Student: A tyrosine sits among leucines and valines on the helical face of this target, a response regulator from Alphaproteobacteria. What does such a site ask of a minibinder?

The target sequence: MEQPTVLVVERDILVRQPLAQYLRDCGYQVLEAIDADEARQALSERGGQIAVTLIDVKGVPSEHGFALANWIRSGHPGIKVLLGGTIAKVMQLAGDLCNEGPDGHLDYRTVLDHIRRLLAGREEGSTR

The starting binder: SDKKEDRKIYRRLIFALYLLIVLIKEKKKGNTKKARKIIKEEKKIYKKEIKYLKKRIKTKKNREFYEIAKFIYKVLKLLLKN

Co-folded model of the target and the binder:
Amino acid sequence: MEQPTVLVVERDILVRQPLAQYLRDCGYQVLEAIDADEARQALSERGGQIAVTLIDVKGVPSEHGFALANWIRSGHPGIKVLLGGTIAKVMQLAGDLCNEGPDGHLDYRTVLDHIRRLLAGREEGSTR
Amino acid sequence: SDKKEDRKIYRRLIFALYLLIVLIKEKKKGNTKKARKIIKEEKKIYKKEIKYLKKRIKTKKNREFYEIAKFIYKVLKLLLKN
Repeated sequence: MEQPTVLVVERDILVRQPLAQYLRDCGYQVLEAIDADEARQALSERGGQIAVTLIDVKGVPSEHGFALANWIRSGHPGIKVLLGGTIAKVMQLAGDLCNEGPDGHLDYRTVLDHIRRLLAGREEGSTR
Repeated sequence: SDKKEDRKIYRRLIFALYLLIVLIKEKKKGNTKKARKIIKEEKKIYKKEIKYLKKRIKTKKNREFYEIAKFIYKVLKLLLKN
């Protein structure tokens, strides 16, 4: 089965980056959009690859988020649309996607070690 | 019930660890104003979370959650200090 793709619509880079990395570490391909216009473009170009669109409506006018959801449902009925309005709700939705509960397989120790290395100044945010 | 709550705690802790990665990187880049606002908000949350998780210690897993939350809080404090 091809790696399913999640489209993450989130304006705040400080929320979007860890959310996208979390989903990538769970085995998803992730496309990122900062607003509805970028999301529509990604869906028009790569909609056949997108299984889920996760929309954080905080900081984006809510009618734009709801309008995007309706647009997706009309033009791409096979895509699951998830709406979150808080960091906690977005985390819950992402966790459901990753199956992190009792069946979770993501090892938090790897992430802890990454943080320890960053704090010690040994690892750059990107290899290049 | 306890399984459901453990799942919620684990998800919050994991996401917070990923958020710490971004906050550390943003501070290294010099984007400290936006990072400080989020750090302050998360610090408030984790001050309460530590108290909650301490009361919930009954297994090795629950103690591990408590230790992770303390680590998150320590890092958040460190990031505000600098």

Tutor: That tyrosine is the target's Y22. The binder lays its first helix across it, with the second and third helices touching the site's edges. All structures and effects of sequence changes here are inferred by computation rather than measured.

Student: The first candidate is R12F, in helix 1, where the arginine has no lasting contact with the target. What is the expected outcome?

Tutor: Probably unchanged binding. The phenylalanine rests against target M91, and binder Y18 reaches target L106, but these additions seem to count for little. The starting design remains the reference, the best so far.

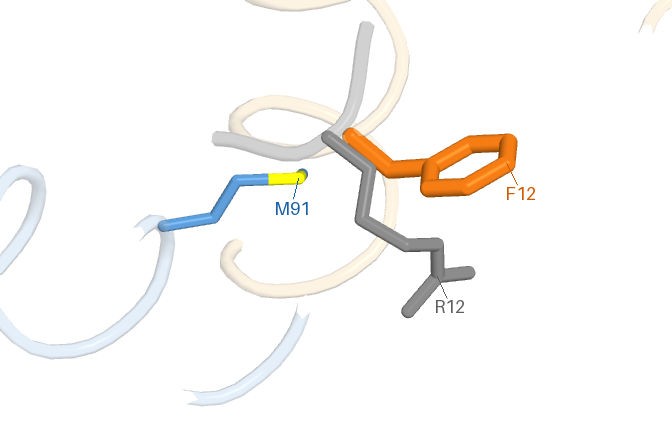
R12F beside target M91, with the old side chain gray, the new one orange and target residues blue. Dashes in these pictures mark polar contacts in a single prediction; only those that persist from model to model count as bonds in the text.

Student: Binder K28, further along helix 1, hydrogen-bonds to the backbone of target L118. Does K28N make the binder less sticky?

Tutor: No, it is predicted to be about equally sticky. The shorter asparagine loses that bond and only grazes target E124, which suggests the bond is dispensable. The reference stays.

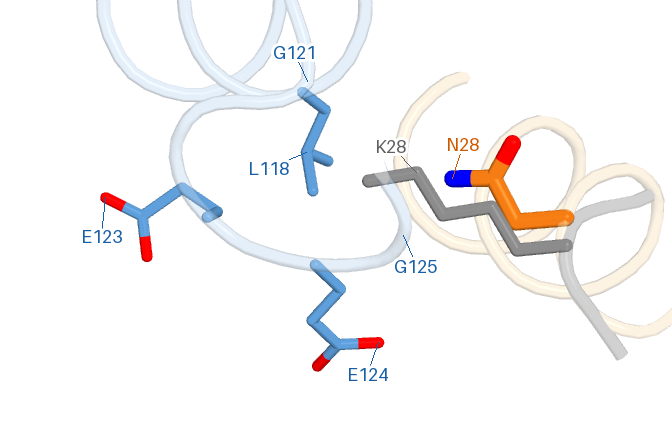
K28N near target L118 and E124.

Student: Suppose K28N comes with E42H, replacing a helix 2 glutamate that makes no steady target contact. Better or worse than the reference?

Tutor: Better, by prediction. N28 just brushes target L118, H42 lies against target I87 and M91, and binder E41 gains a salt bridge to target K58. Since K28N alone changes little, E42H is the likely contributor, perhaps because a ring suits that greasy patch better than a carboxylate. Both substitutions carry forward.

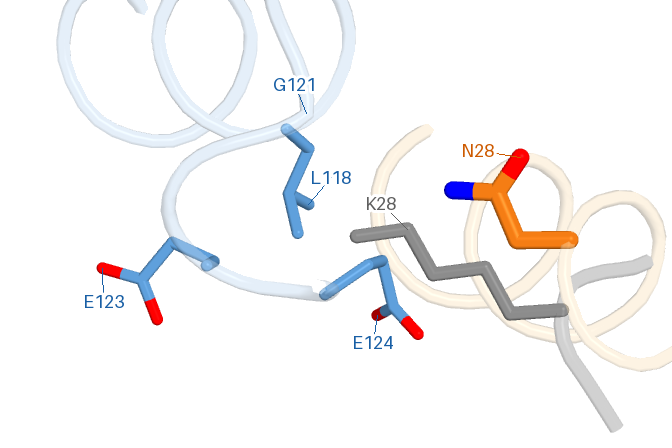
K28N in the paired candidate, near target L118, E123 and E124.

Student: Binder Y18, midway along helix 1, contacts target P18, Q21, Y22, D25 and V111, and hydrogen-bonds to D25. What should I expect from Y18K?

Tutor: Probably much diminished binding. The prediction cannot settle on a bound arrangement, so there are no new contacts to trust. Lysine might seem a good partner for D25, but a flexible, charged chain presumably cannot replace the ring's packing. Y18 stays.

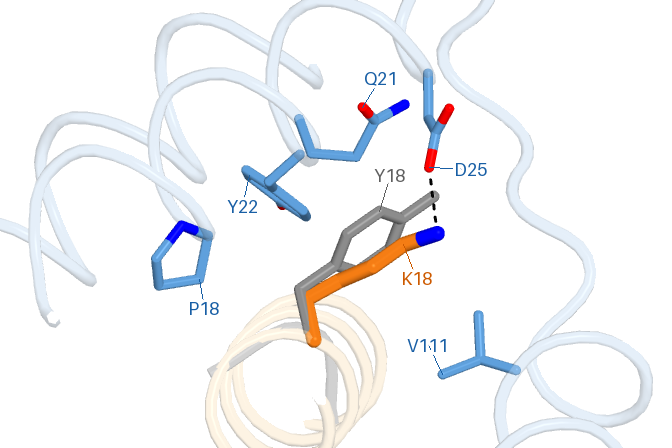
Y18K with target P18, Q21, Y22, D25 and V111.

Student: Binder R11 in helix 1 leans on target G95. Is the R11H variant less sticky?

Tutor: No, it is predicted to be stickier. Histidine nestles against target G95, C98 and N99 and hydrogen-bonds to the backbone of G104, while its own backbone bonds to target Y22. Binder I45 also meets target I87. A compact ring with polar nitrogens seems to fit where the helix gives way to a loop. This is the new reference.

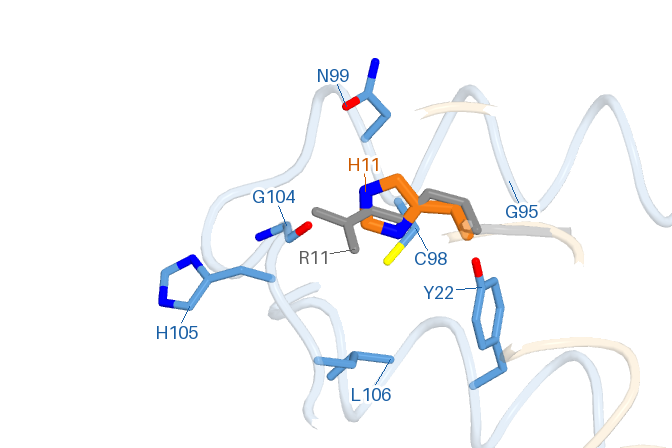
R11H with target Y22, G95, C98, N99 and G104.

Student: In helix 3, binder V75 touches target L119. Would V75L bind better or worse?

Tutor: Worse than the reference, in the model. Leucine touches the same L119, while target I87 trades its contact with binder I45 for one with H42. The extra bulk may nudge the binder, though the contacts give no clear explanation. Valine stays.

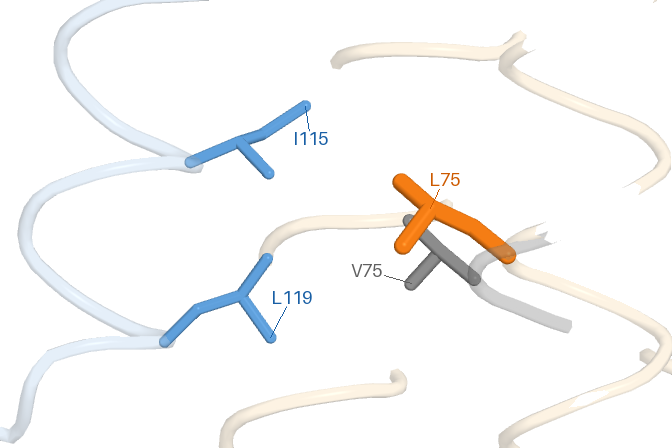
V75L beside target I115 and L119.

Student: What is expected of Y18W, given the tyrosine's packing against target Q21, Y22, D25 and V111 and its bond to D25?

Tutor: Probably far weaker binding, so it is dropped. Yet tryptophan keeps all those contacts, including the bond, and adds target P18. Binder L19 and I24 gain contacts too, while I45 loses target I87. The contacts alone don't account for so large a fall; perhaps the bigger ring fits awkwardly.

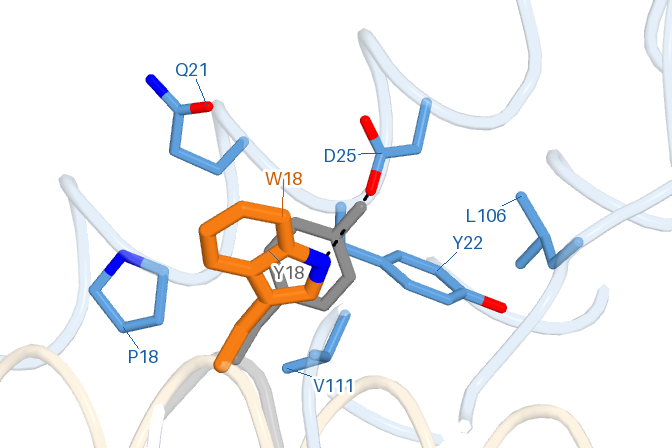
Y18W among target P18, Q21, Y22, D25 and V111.

Student: Now Y10G with V22A, both in helix 1. Binder Y10 bonds to the backbone of target L106 and packs against L106 and Y108; binder V22 touches target L14 and P18. Does the pair reduce stickiness?

Tutor: No, predicted stickiness is about equal. Glycine makes no stable contact, alanine keeps only P18, and binder H11 gains a hydrogen bond to target N99. That bond might offset the losses, but the two substitutions cannot be judged separately here. Neither is kept.

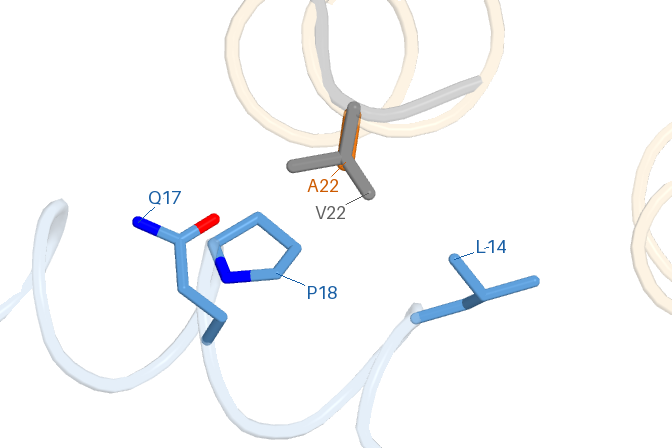
V22A beside target L14, Q17 and P18.

Student: Binder Y46 in helix 2 rests on target M91. Would Y46M bind better or worse than the reference?

Tutor: Better, the prediction says. The methionine itself hardly reaches M91, and binder H42 loses that contact, but binder A16 and I45 now pack there. Binder E41 also hydrogen-bonds to the backbone of target I87. Removing the bulky ring may let these neighbors settle closer. Y46M joins the reference.

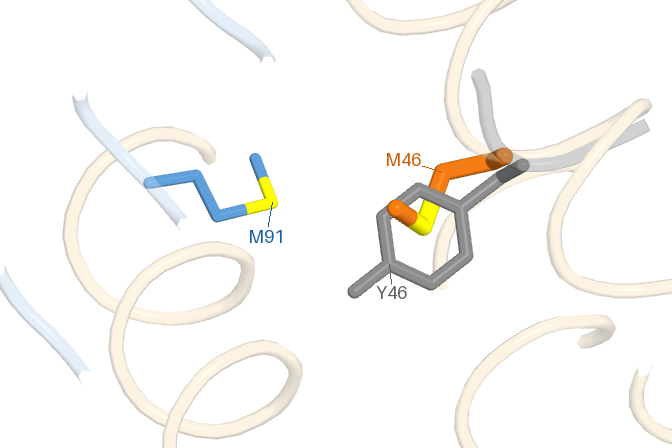
Y46M near target M91.

Student: Binder F15 packs against target L19, Y22 and M91, while the binder's own L19 only skims target L14, P18 and I87. What is the expected outcome of F15S with L19Q?

Tutor: Probably diminished binding. Serine keeps Y22 and M91 but loses target L19. Glutamine touches target P18 and bonds to the backbone of V15, and binder H11 bonds to target Y22. Meanwhile binder R12 and A16 leave M91, and E41 loses its bond. Polar groups may be poor replacements on this greasy surface, though neither substitution can be singled out. Both are discarded.

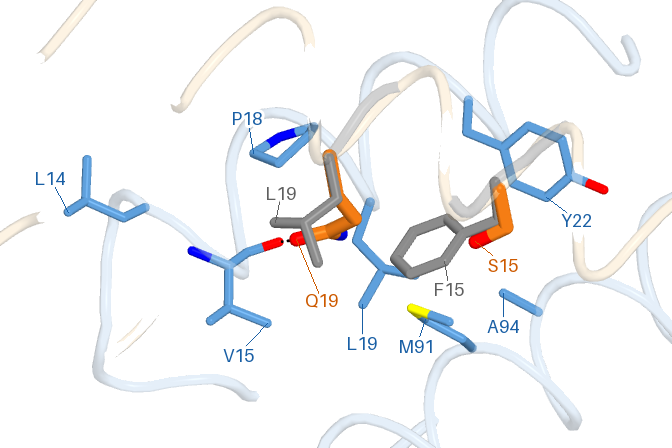
F15S and L19Q with target V15, P18, L19, Y22 and M91.

Student: Take Y18A, replacing the ring that lies against target Q21, Y22, D25 and V111. Is that less sticky?

Tutor: Yes, much less sticky by prediction. Alanine scarcely reaches target P18 and V111, and the D25 bond is gone. Binder H11 bonds to target Y22, but R7 loses target N99, and R12 and A16 lose M91. A methyl group probably leaves too much space empty. The reference holds.

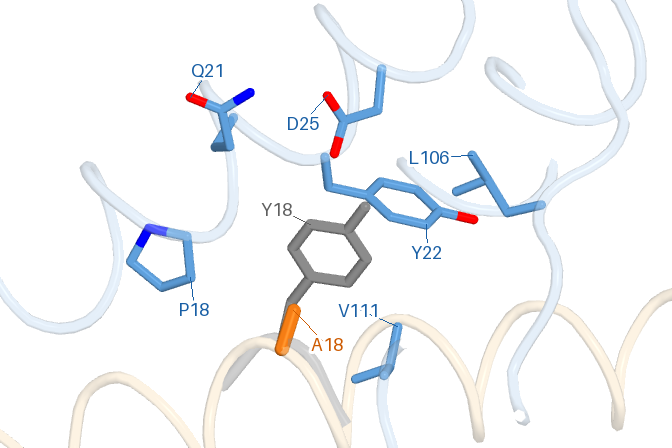
Y18A with target P18, Y22, D25 and V111.

Student: How about Y10G alone, where the tyrosine bonds to target L106's backbone and lies against Y108? Better or worse?

Tutor: Predicted binding is worse, so Y10 stays. Glycine makes neither contact, and it also tends to loosen helices. The earlier neutral result included V22A and lacked Y46M, so either difference could explain why the loss shows only here.

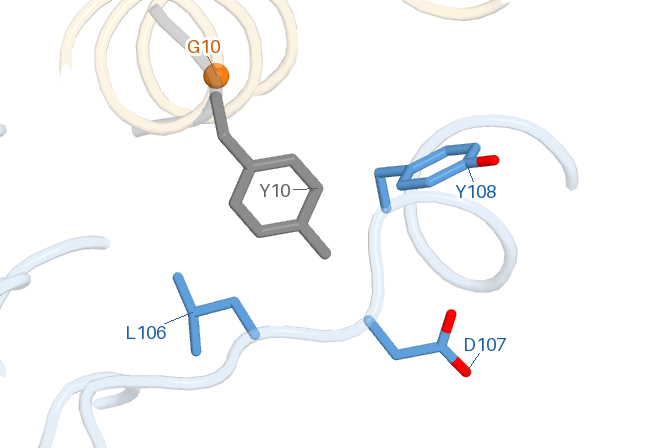
Y10G beside target L106, D107 and Y108.

Student: Binder E41 in helix 2 touches target I87 and bonds to its backbone. What do you expect from E41D?

Tutor: Probably diminished binding. Aspartate has no lasting target contact, and binder R12 and A16 come away from target M91. The charge is the same, so being one carbon shorter likely matters. Glutamate is retained.

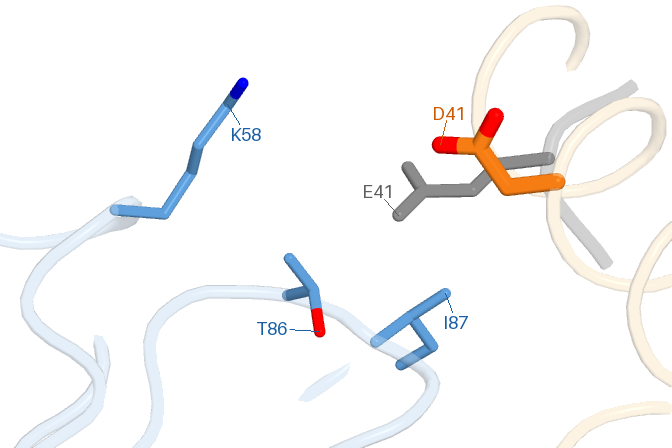
E41D near target K58, T86 and I87.

Student: With Y18L in place of the tyrosine that spans target Q21, Y22, D25 and V111, does stickiness fall?

Tutor: Yes, the predicted fall is large. Leucine keeps Y22 and V111 but loses Q21 and D25. Binder H11 bonds to target Y22 but lets go of G104, and R12 leaves target M91. With lysine, tryptophan and alanine also faring badly, the position seems to need tyrosine's particular shape and hydroxyl placement. The reference is unchanged.

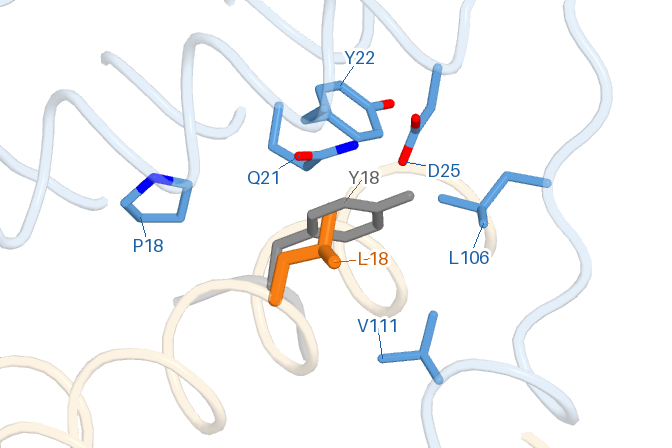
Y18L with target Q21, Y22, D25 and V111.

Student: Binder I14 sits against target Y22, L106 and Y108, and binder I24 against target L119, both from helix 1. Would I14V with I24Y bind better or worse?

Tutor: Far worse, as modelled. Valine keeps the same three partners. Tyrosine contacts target L118, L119 and R122 and bonds to L118's backbone, while binder E41 loses its bond to target I87. Looser packing at 14 or crowding at 24 could be responsible, but the contacts don't settle it. Neither carries forward.

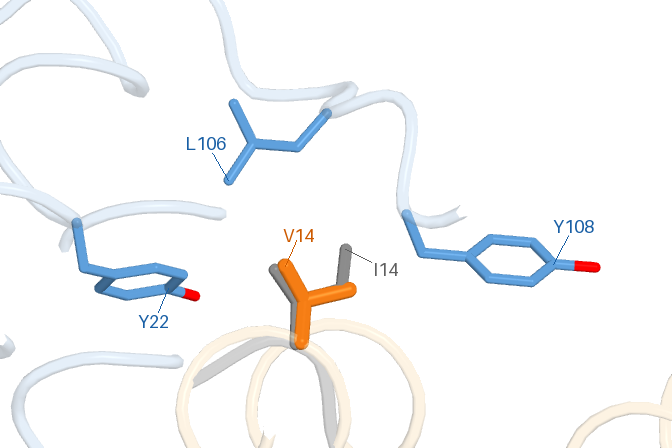
I14V against target Y22, L106 and Y108.

Student: Binder E26 in helix 1 touches target L14. What is the expected outcome of E26Y?

Tutor: Probably greatly diminished binding. Tyrosine still touches L14, but binder R7 loses target N99, and the bonds from H11 to target G104 and from E41 to target I87 disappear. These distant losses suggest that the ring shifts the whole binder. Glutamate stays.

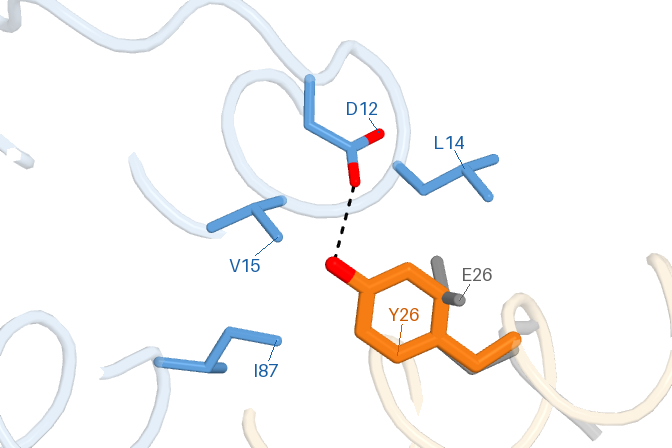
E26Y near target D12, L14, V15 and I87, with the old binder overlaid on the new pose.

Student: Which design comes out best overall?

Tutor: The one carrying R11H, K28N, E42H and Y46M. It is predicted to bind far better than the start, with a confidently modelled interface.

Its sequence: SDKKEDRKIYHRLIFALYLLIVLIKEKNKGNTKKARKIIKEHKKIMKKEIKYLKKRIKTKKNREFYEIAKFIYKVLKLLLKN

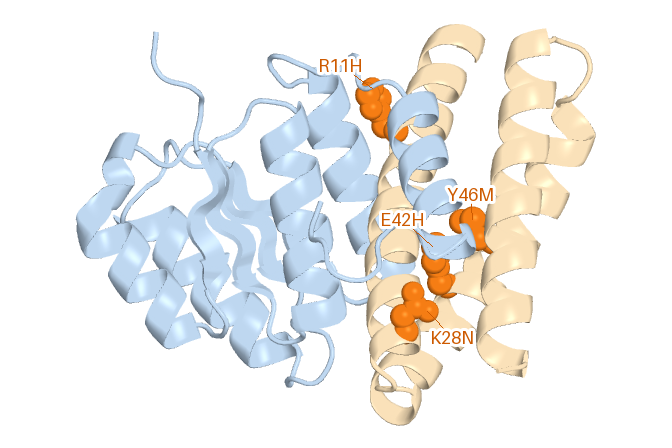
The final complex, with the target pale blue, the binder pale orange and side chains that differ from the start as orange spheres.

Student: So what does this target want from a binder?

Tutor: The predictions favor tyrosine at binder position 18 above all, packed beside target Y22 and bonded to D25. They favor histidine at 11, near target G104, and tyrosine at 10, reaching target L106 and Y108. Around target I87 and M91, they prefer full-length glutamate at 41, methionine over tyrosine at 46, and probably histidine at 42.

Hydrophobic side chains supply much of the remaining modelled interface, though few are tested alone. Binder I14 and F15 flank target Y22, while binder L17, L20, I21, I24, F71 and V75 cover the target helix running from V111 to L119. Positions 12 and 28 tolerate the changes tried.

The predictions argue against replacing Y18, shortening E41, putting tyrosine at 26 or leucine at 75, making 15 and 19 polar together, and pairing I14V with I24Y. They favor side chains that fit while preserving their neighbors' contacts, since extra contacts alone do not ensure better predicted binding.